A phenylalanine sits on a helix of this target, a DUF4156 domain-containing protein from a Candidatus Rokubacteria bacterium. Its ring, the surrounding helix and the following loop form the site for an antibody Fv.

Target: MTRRREAITRAATIAVLLATLATGCSEPRWTLWELRGTDATKKQSGLERQFCETLREQAERNEREVVELFARIDRQVVAAGGRPEPMTRVPITYRCRRDGERLSAQAK

Starting design: VH: EVQLVESGGGLVQPGRSLRLSCAASGFNFDDNYMHWVRQAPGKGLEWVSGISSYGYRTGYADSVKGRFTISRDNAKNSLYLQMNSLRAEDTALYYCAKAYLSPDRVFSGMDVWGQGTMVTVSS VL: DIQMTQSPSSVSASVGDRVTITCRATQGISNALAWYQQKPGKAPKLLIYAASNLQSGVPSRFSGSGSGTDFTLTISSLQPEDFATYYCQQVLQFPYTFGGGTKVEIK

The two are predicted to dock like this:
Amino acid sequence: MTRRREAITRAATIAVLLATLATGCSEPRWTLWELRGTDATKKQSGLERQFCETLREQAERNEREVVELFARIDRQVVAAGGRPEPMTRVPITYRCRRDGERLSAQAK
Amino acid sequence: EVQLVESGGGLVQPGRSLRLSCAASGFNFDDNYMHWVRQAPGKGLEWVSGISSYGYRTGYADSVKGRFTISRDNAKNSLYLQMNSLRAEDTALYYCAKAYLSPDRVFSGMDVWGQGTMVTVSS
Amino acid sequence: DIQMTQSPSSVSASVGDRVTITCRATQGISNALAWYQQKPGKAPKLLIYAASNLQSGVPSRFSGSGSGTDFTLTISSLQPEDFATYYCQQVLQFPYTFGGGTKVEIK
């Protein structure tokens, strides 16, 4: 699990380098957003669109794997007669939007 | 070397606040459940609070609910306990402890402990 | 909350004796039980997890048994370094409650 977060960080670093090399024209730039419930945070701006989508897909996959890990642990706890603690935070999602584009209340 | 080092204990008056820290090293902090366990002088062990790997879940002993808040900062490999509205019965040595849980080893014990930090709540 | 009752509260025994410590839960906890050893002035040390699994580096004279509500820690041949207090803990669900402890004295 920790290596996945480090892999995301390394991928973002490589993404910036590749985007710099690939973007010599006037193509629109993109921002990867991290969404936690109603809170939105910019993770990285100035990306080529395809590369932003690659980073988004990787980040969402990693989040799904963490959620699945807890689901598997919870099945063991319940099978043993226990009560798992509820999740204390909303799962993280990610969005790619053009630089400067405002996030809507629904889709942000 | 796997280590947990607590700090932030001290002498405080009832009703005041104190923040404990636990610095972790030598293992993947993010992957581990972290716990605070206390031991009043001459008494047994009491589980105080726990926080899951990645911080998705927290829990508290009834004696501290609403007064204590557990948190973790995975970038700093650090665990915290914010203790508000302290009472004389909170006087104890506070241990930081870790457990690795996975689907293959769900009922792990706390395999690494710090040496504790002393909290004394007295008028 | 699940309460853990540990007995005896203390035991005096000679080197070489078999020592048995029991722990009872107020509801079934399957095998979700850990045993710890604590020497004076030291942090607890994990001995047994999941009721019967010996933690790495723990001598084989320690063993755990039980499931459900009744659990036992056995020291098959007591050694001088086993003079300590022993705790059980349920680890099924928060709060992870401890038993009251058993002090083992060498005599």

All structures and binding changes here are a model's predictions, not observations. Numbering runs sequentially along each chain, without an antibody scheme. Antibody residues are labelled heavy-chain or light-chain; the others, including that phenylalanine, Phe70, are the target's. Each variant is compared with the incumbent, the best design so far.

## Heavy-chain 52

The first variant puts aspartate in place of heavy-chain Ser52, which rests against Phe70. Predicted affinity is about unchanged, and the starting design stays. Aspartate keeps the contact, while heavy-chain Tyr33 leaves the ring and heavy-chain Tyr56 loses its hydrogen bond to Arg89.

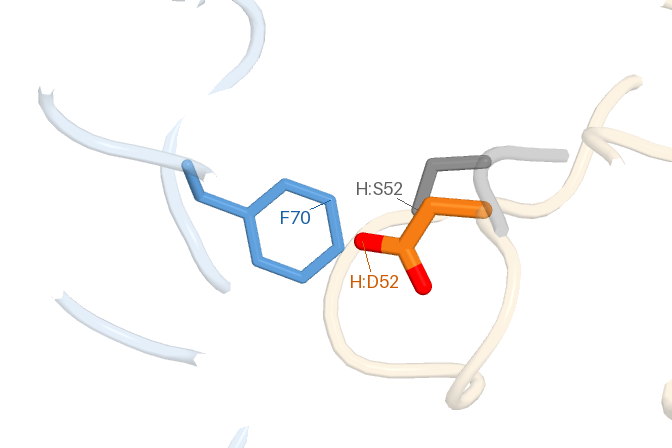
Aspartate in place of heavy-chain Ser52 beside Phe70, with the old side chain gray, the new orange and target residues blue. Only one of the repeated predictions is pictured each time, with dashes for its possible hydrogen bonds; the discussion ignores those that don't recur across predictions.

## Heavy-chain 56 and 106, light-chain 94

Arginine goes in place of heavy-chain Tyr56, which lies against Val66, Phe70 and Met87 and hydrogen-bonds to Glu63, Thr88 and Arg89. With it come isoleucine in place of heavy-chain Val106, which touches Gln76, and glutamine in place of light-chain Phe94, which touches Glu85. The calculation strongly disfavors the set. No reliable complex emerges, and no single replacement can be blamed.

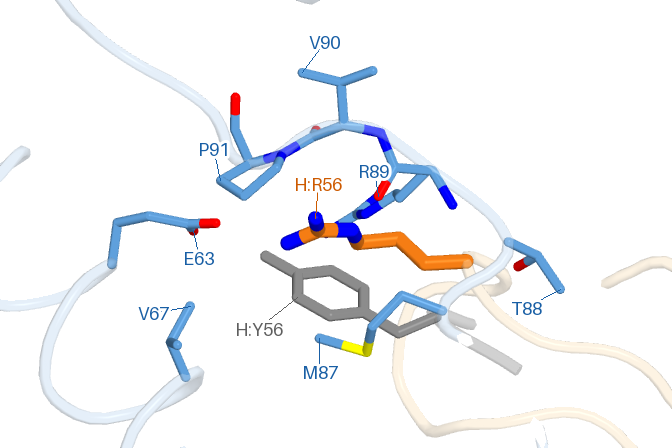
Arginine in place of heavy-chain Tyr56, overlaid on the incumbent's pose near Glu63, Met87 and Arg89.

## Light-chain 94

Valine in place of light-chain Phe94 shrinks the side chain lying against Glu85. This is expected to hurt badly. The model cannot settle on a binding position, suggesting that the ring gives support a short, branched side chain cannot.

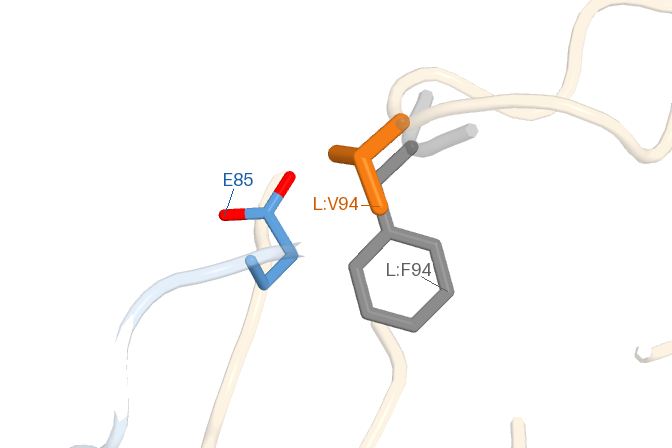
Valine in place of light-chain Phe94, overlaid on the incumbent's pose beside Glu85.

## Heavy-chain 57, light-chain 29

Heavy-chain Arg57 forms a salt bridge with Asp74, hydrogen-bonds to the Glu85 backbone and touches Phe70 and Met87. Leucine takes its place, with phenylalanine in place of light-chain Ile29, which grazes Ala80. Predicted affinity decreases sharply, and the placement is uncertain. Leucine cannot make either polar link, a plausible cause, though the phenylalanine may contribute.

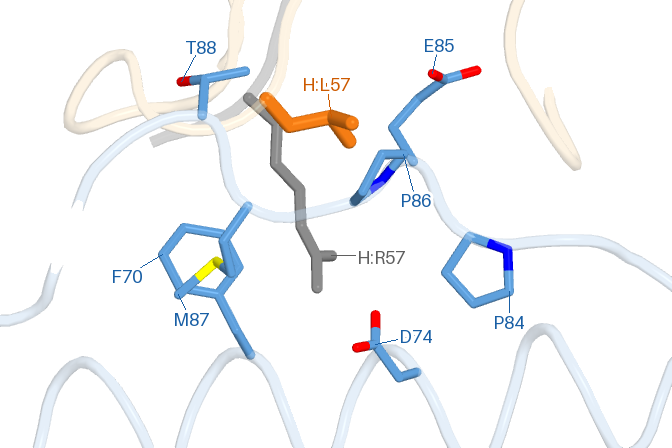
Leucine in place of heavy-chain Arg57, overlaid on the incumbent's pose near Phe70, Asp74 and Glu85.

## Heavy-chain 57 and 106

Now lysine goes in place of heavy-chain Arg57, the partner of Asp74, and isoleucine in place of heavy-chain Val106, beside Gln76. The calculation favors the pair, and both enter the incumbent. Lysine keeps arginine's links and adds Pro86, while isoleucine also reaches Ile73. Retained charge with a closer fit may explain the gain.

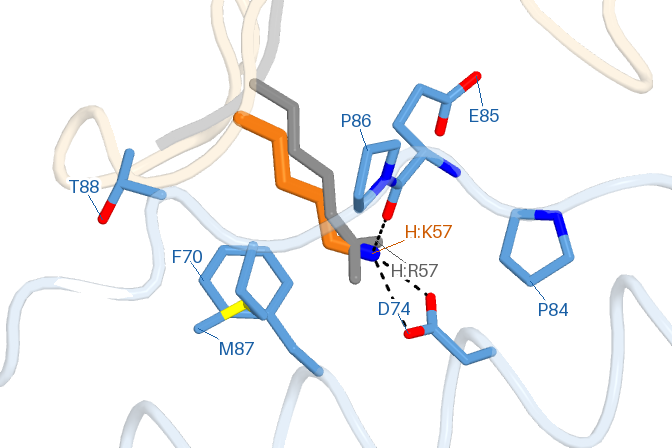
Lysine in place of heavy-chain Arg57, with Phe70, Asp74, Glu85 and Pro86.

## Heavy-chain 52, 58 and 104

Aspartate returns in place of heavy-chain Ser52, against Phe70. Isoleucine in place of heavy-chain Thr58 and glutamate in place of heavy-chain Asp104 alter residues without steady target contacts. Predicted affinity increases, and all three carry forward. Glutamate forms a salt bridge with Arg72, probably thanks to its extra length. Isoleucine brushes Glu85 and Thr88, and heavy-chain Tyr54 gains Phe70. The credit cannot be divided here.

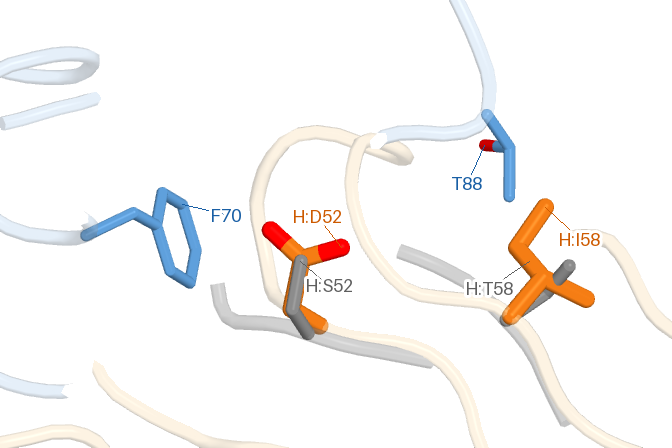
Aspartate and isoleucine in place of heavy-chain Ser52 and Thr58, with Phe70 and Thr88.

## Heavy-chain 28, light-chain 52 and 93

Tyrosine goes in place of light-chain Gln93, which touches Arg83 and hydrogen-bonds to its backbone. Serine in place of heavy-chain Asn28 and aspartate in place of light-chain Ser52 change residues with no lasting target contact. The combination is expected to hurt greatly. Only tyrosine meets the target, touching Gly82 and trading the backbone bond for another bond to Arg83.

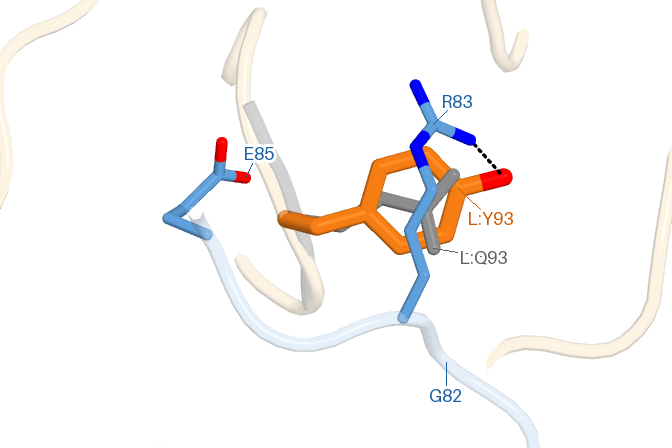
Tyrosine in place of light-chain Gln93, with Gly82 and Arg83.

## Heavy-chain 54 and 106, light-chain 94

This variant has serine in place of heavy-chain Tyr54, which covers Val66 and Phe70; aspartate in place of heavy-chain Ile106, against Gln76; and leucine in place of light-chain Phe94, against Glu85. It is heavily disfavored by the calculation. Leucine keeps its contacts, but serine bonds to Arg89 without covering the helix, aspartate disengages, and the Arg72 salt bridge disappears. Lost nonpolar packing probably contributes.

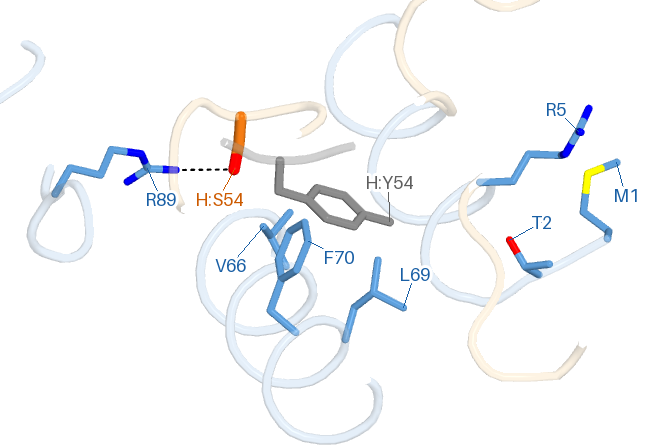
Serine in place of heavy-chain Tyr54, with Val66, Phe70 and Arg89.

## Heavy-chain 54

Phenylalanine in place of heavy-chain Tyr54 removes the hydroxyl from the ring over Val66 and Phe70. Predicted affinity holds about level, so tyrosine stays. The new ring keeps those contacts and adds Met1 and Arg5. The hydroxyl seems dispensable.

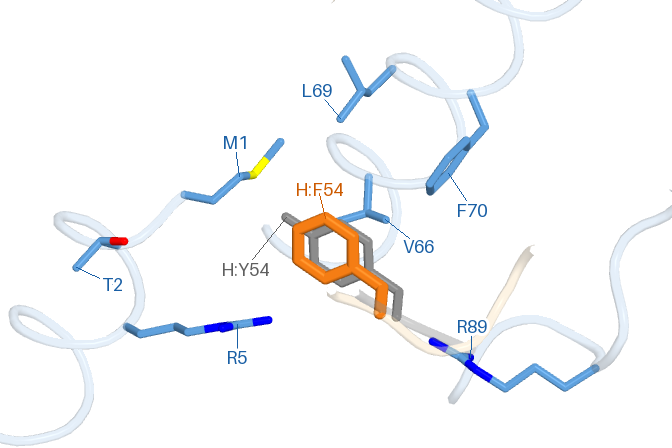
Phenylalanine in place of heavy-chain Tyr54, with Met1, Arg5, Val66 and Phe70.

## Light-chain 93

Tyrosine in place of light-chain Gln93, the Arg83 backbone partner, now comes alone. Predicted affinity falls steeply. Tyrosine again touches Gly82 and bonds to Arg83 without the original backbone link, and light-chain Leu92 loses Val77. A bulky ring may suit this loop poorly.

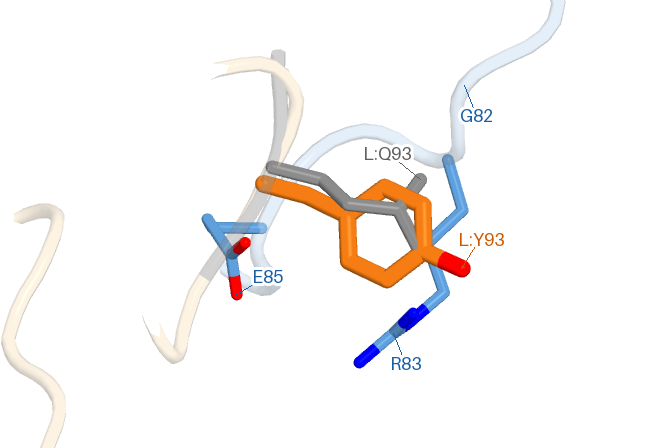
Tyrosine in place of light-chain Gln93, beside Gly82, Arg83 and Glu85.

## Heavy-chain 28, 57 and 101

Tryptophan goes in place of heavy-chain Lys57, the Asp74 partner; tyrosine in place of heavy-chain Leu101, which touches Phe70; and glutamine in place of heavy-chain Asn28, which has no steady contact. The calculation strongly disfavors them and yields no dependable complex. Lost charge and crowding around Phe70 are both possible causes.

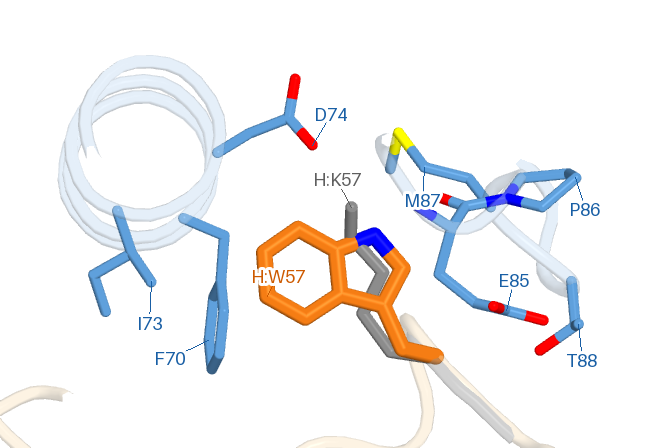
Tryptophan in place of heavy-chain Lys57, with Phe70, Asp74 and Met87.

## Heavy-chain 56 and 107

Heavy-chain Tyr56 spans helix and loop, from Glu63 to Pro91. Serine takes its place, alongside tyrosine in place of heavy-chain Phe107, which touches Ala80. A large predicted loss follows, with no trustworthy placement. Serine seems too small to bridge that gap, although its effect is not isolated.

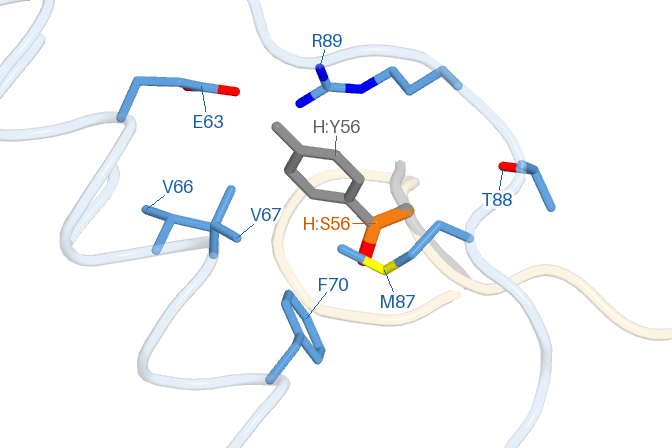
Serine in place of heavy-chain Tyr56, overlaid on the incumbent's pose near Glu63, Phe70 and Arg89.

## Heavy-chain 54 and 106

Proline goes in place of heavy-chain Tyr54, over Val66 and Phe70, and threonine in place of heavy-chain Ile106, against Gln76. The pair is expected to hurt. Threonine gains a hydrogen bond to Gln76, but proline loses Val66 and the backbone bond to Arg89, which may outweigh it.

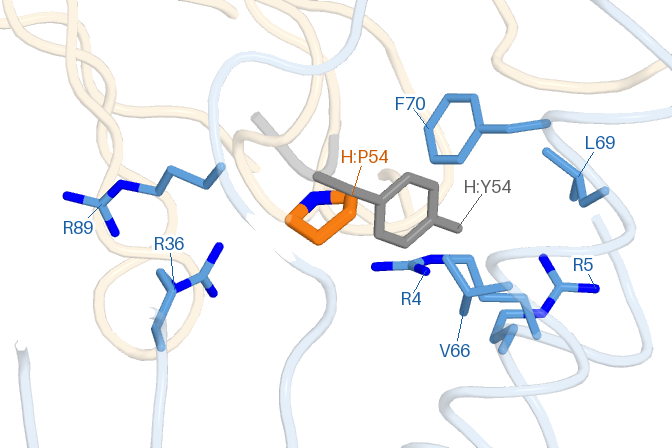
Proline in place of heavy-chain Tyr54, with Val66, Phe70 and Arg89.

## Heavy-chain 54 again

Methionine in place of heavy-chain Tyr54 offers Val66 and Phe70 a flexible nonpolar chain. Predicted affinity decreases. Only the Phe70 contact survives, and heavy-chain Gly55 loses its bond to Thr88. A flat ring apparently braces this loop better.

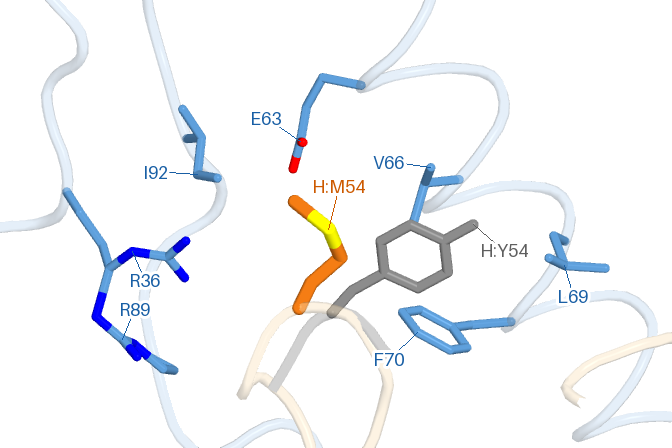
Methionine in place of heavy-chain Tyr54, with Val66, Phe70 and Arg89.

## Light-chain 93 and 94

Tyrosine in place of light-chain Gln93 joins leucine in place of light-chain Phe94, at positions touching Arg83 and Glu85. This is expected to hurt severely. Tyrosine now keeps the Arg83 backbone bond, so losing that bond is unlikely to explain every tyrosine result. Leucine still meets Glu85, but heavy-chain Lys57 leaves Phe70 and Met87, hinting at a wider shift.

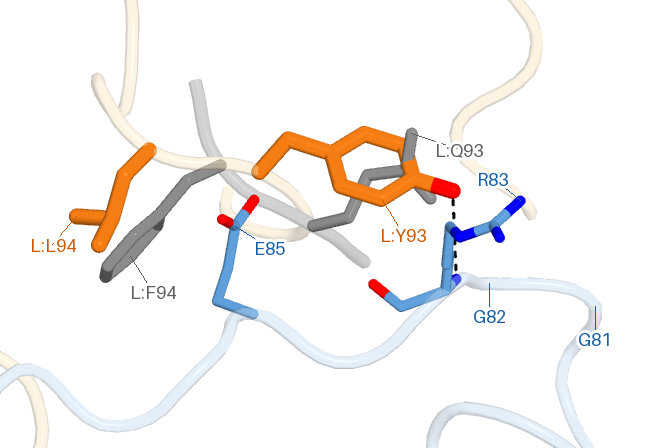
Tyrosine and leucine in place of light-chain Gln93 and Phe94, with Arg83 and Glu85.

## Heavy-chain 57

Arginine in place of heavy-chain Lys57 restores the original partner of Asp74 and Glu85. The calculation disfavors it. Its contacts match lysine's, though heavy-chain Tyr56 loses packing against Glu63. Lysine's smaller tip may fit better, but the contacts say little.

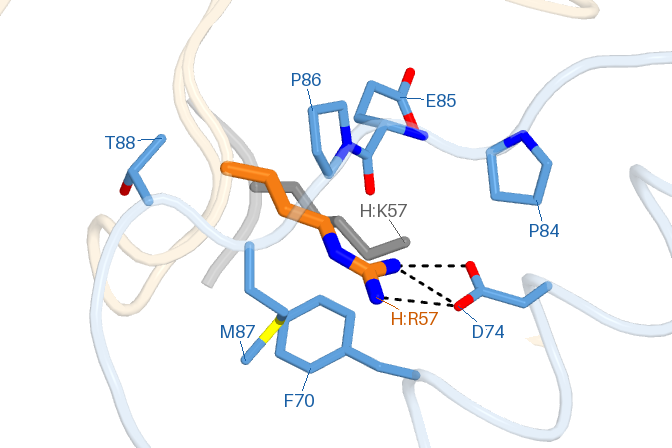
Arginine in place of heavy-chain Lys57, with Phe70, Asp74 and Glu85.

## Heavy-chain 29

Tyrosine in place of heavy-chain Phe29 adds a hydroxyl to a residue with no steady target contact. Predicted affinity increases, making this the incumbent. Tyrosine makes no steady contact either, while heavy-chain Leu101 gains Ile73. Disfavored variants also gained that contact, so the reason remains unclear.

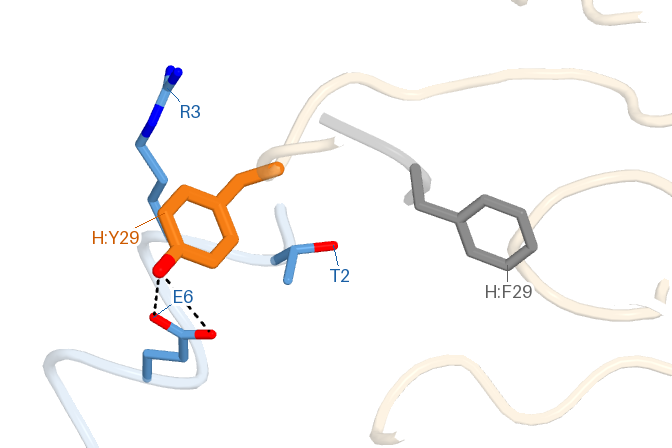
Tyrosine in place of heavy-chain Phe29, with Thr2, Arg3 and Glu6, the old binder overlaid on the new pose.

## Heavy-chain 52 again

Serine in place of heavy-chain Asp52 restores the original residue against Phe70. The reversal is expected to hurt, so aspartate stays. Serine still touches the ring, and heavy-chain Tyr33 regains it, but heavy-chain Tyr54 loses Phe70, Tyr56 loses Pro91 and Leu101 loses Leu69. Aspartate, neutral at first, may help position its neighbors in this later background.

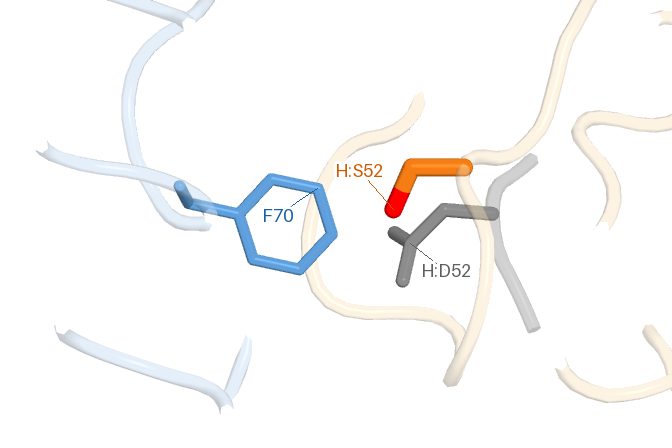
Serine in place of heavy-chain Asp52, beside Phe70.

## What the target wants

The best design carries heavy-chain Tyr29, Asp52, Lys57, Ile58, Glu104 and Ile106, with the light chain unchanged. It is predicted to bind far better than the start, through a confidently modelled interface.

Final design: VH: EVQLVESGGGLVQPGRSLRLSCAASGFNYDDNYMHWVRQAPGKGLEWVSGIDSYGYKIGYADSVKGRFTISRDNAKNSLYLQMNSLRAEDTALYYCAKAYLSPERIFSGMDVWGQGTMVTVSS VL: DIQMTQSPSSVSASVGDRVTITCRATQGISNALAWYQQKPGKAPKLLIYAASNLQSGVPSRFSGSGSGTDFTLTISSLQPEDFATYYCQQVLQFPYTFGGGTKVEIK

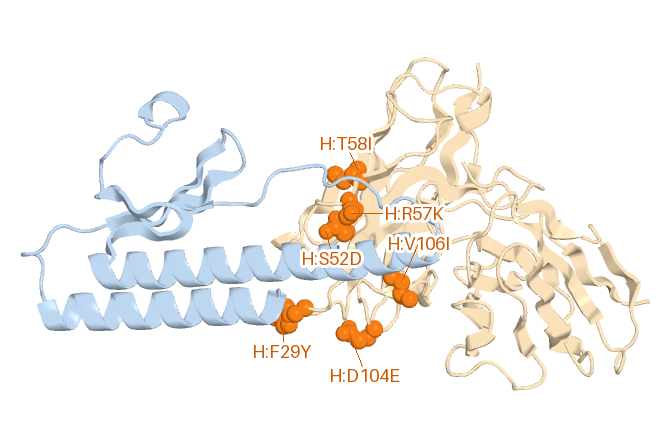
The final complex, target pale blue and binder pale orange, with side chains that differ from the start as orange spheres.

The predictions favor surrounding Phe70 with an aromatic ring at heavy-chain 54, aspartate at 52 and lysine at 57, which also pairs with Asp74. Heavy-chain Tyr56 ties helix to loop, and heavy-chain Leu101 and Pro103 cover Leu69 and Ile73, though none was tested alone. Heavy-chain Glu104 opposite Arg72 and Ile106 against Gln76 arrived in favored combinations, while heavy-chain Tyr29 seems to help indirectly.

Along the target's loop, the calculations prefer light-chain Gln93 at Arg83 and Phe94 at Glu85. They argue against tyrosine at light-chain 93, valine at light-chain 94 and losing the ring at heavy-chain 54. Removing heavy-chain Tyr56 or the positive charge at heavy-chain 57 also looks risky, though that evidence comes only from combined replacements.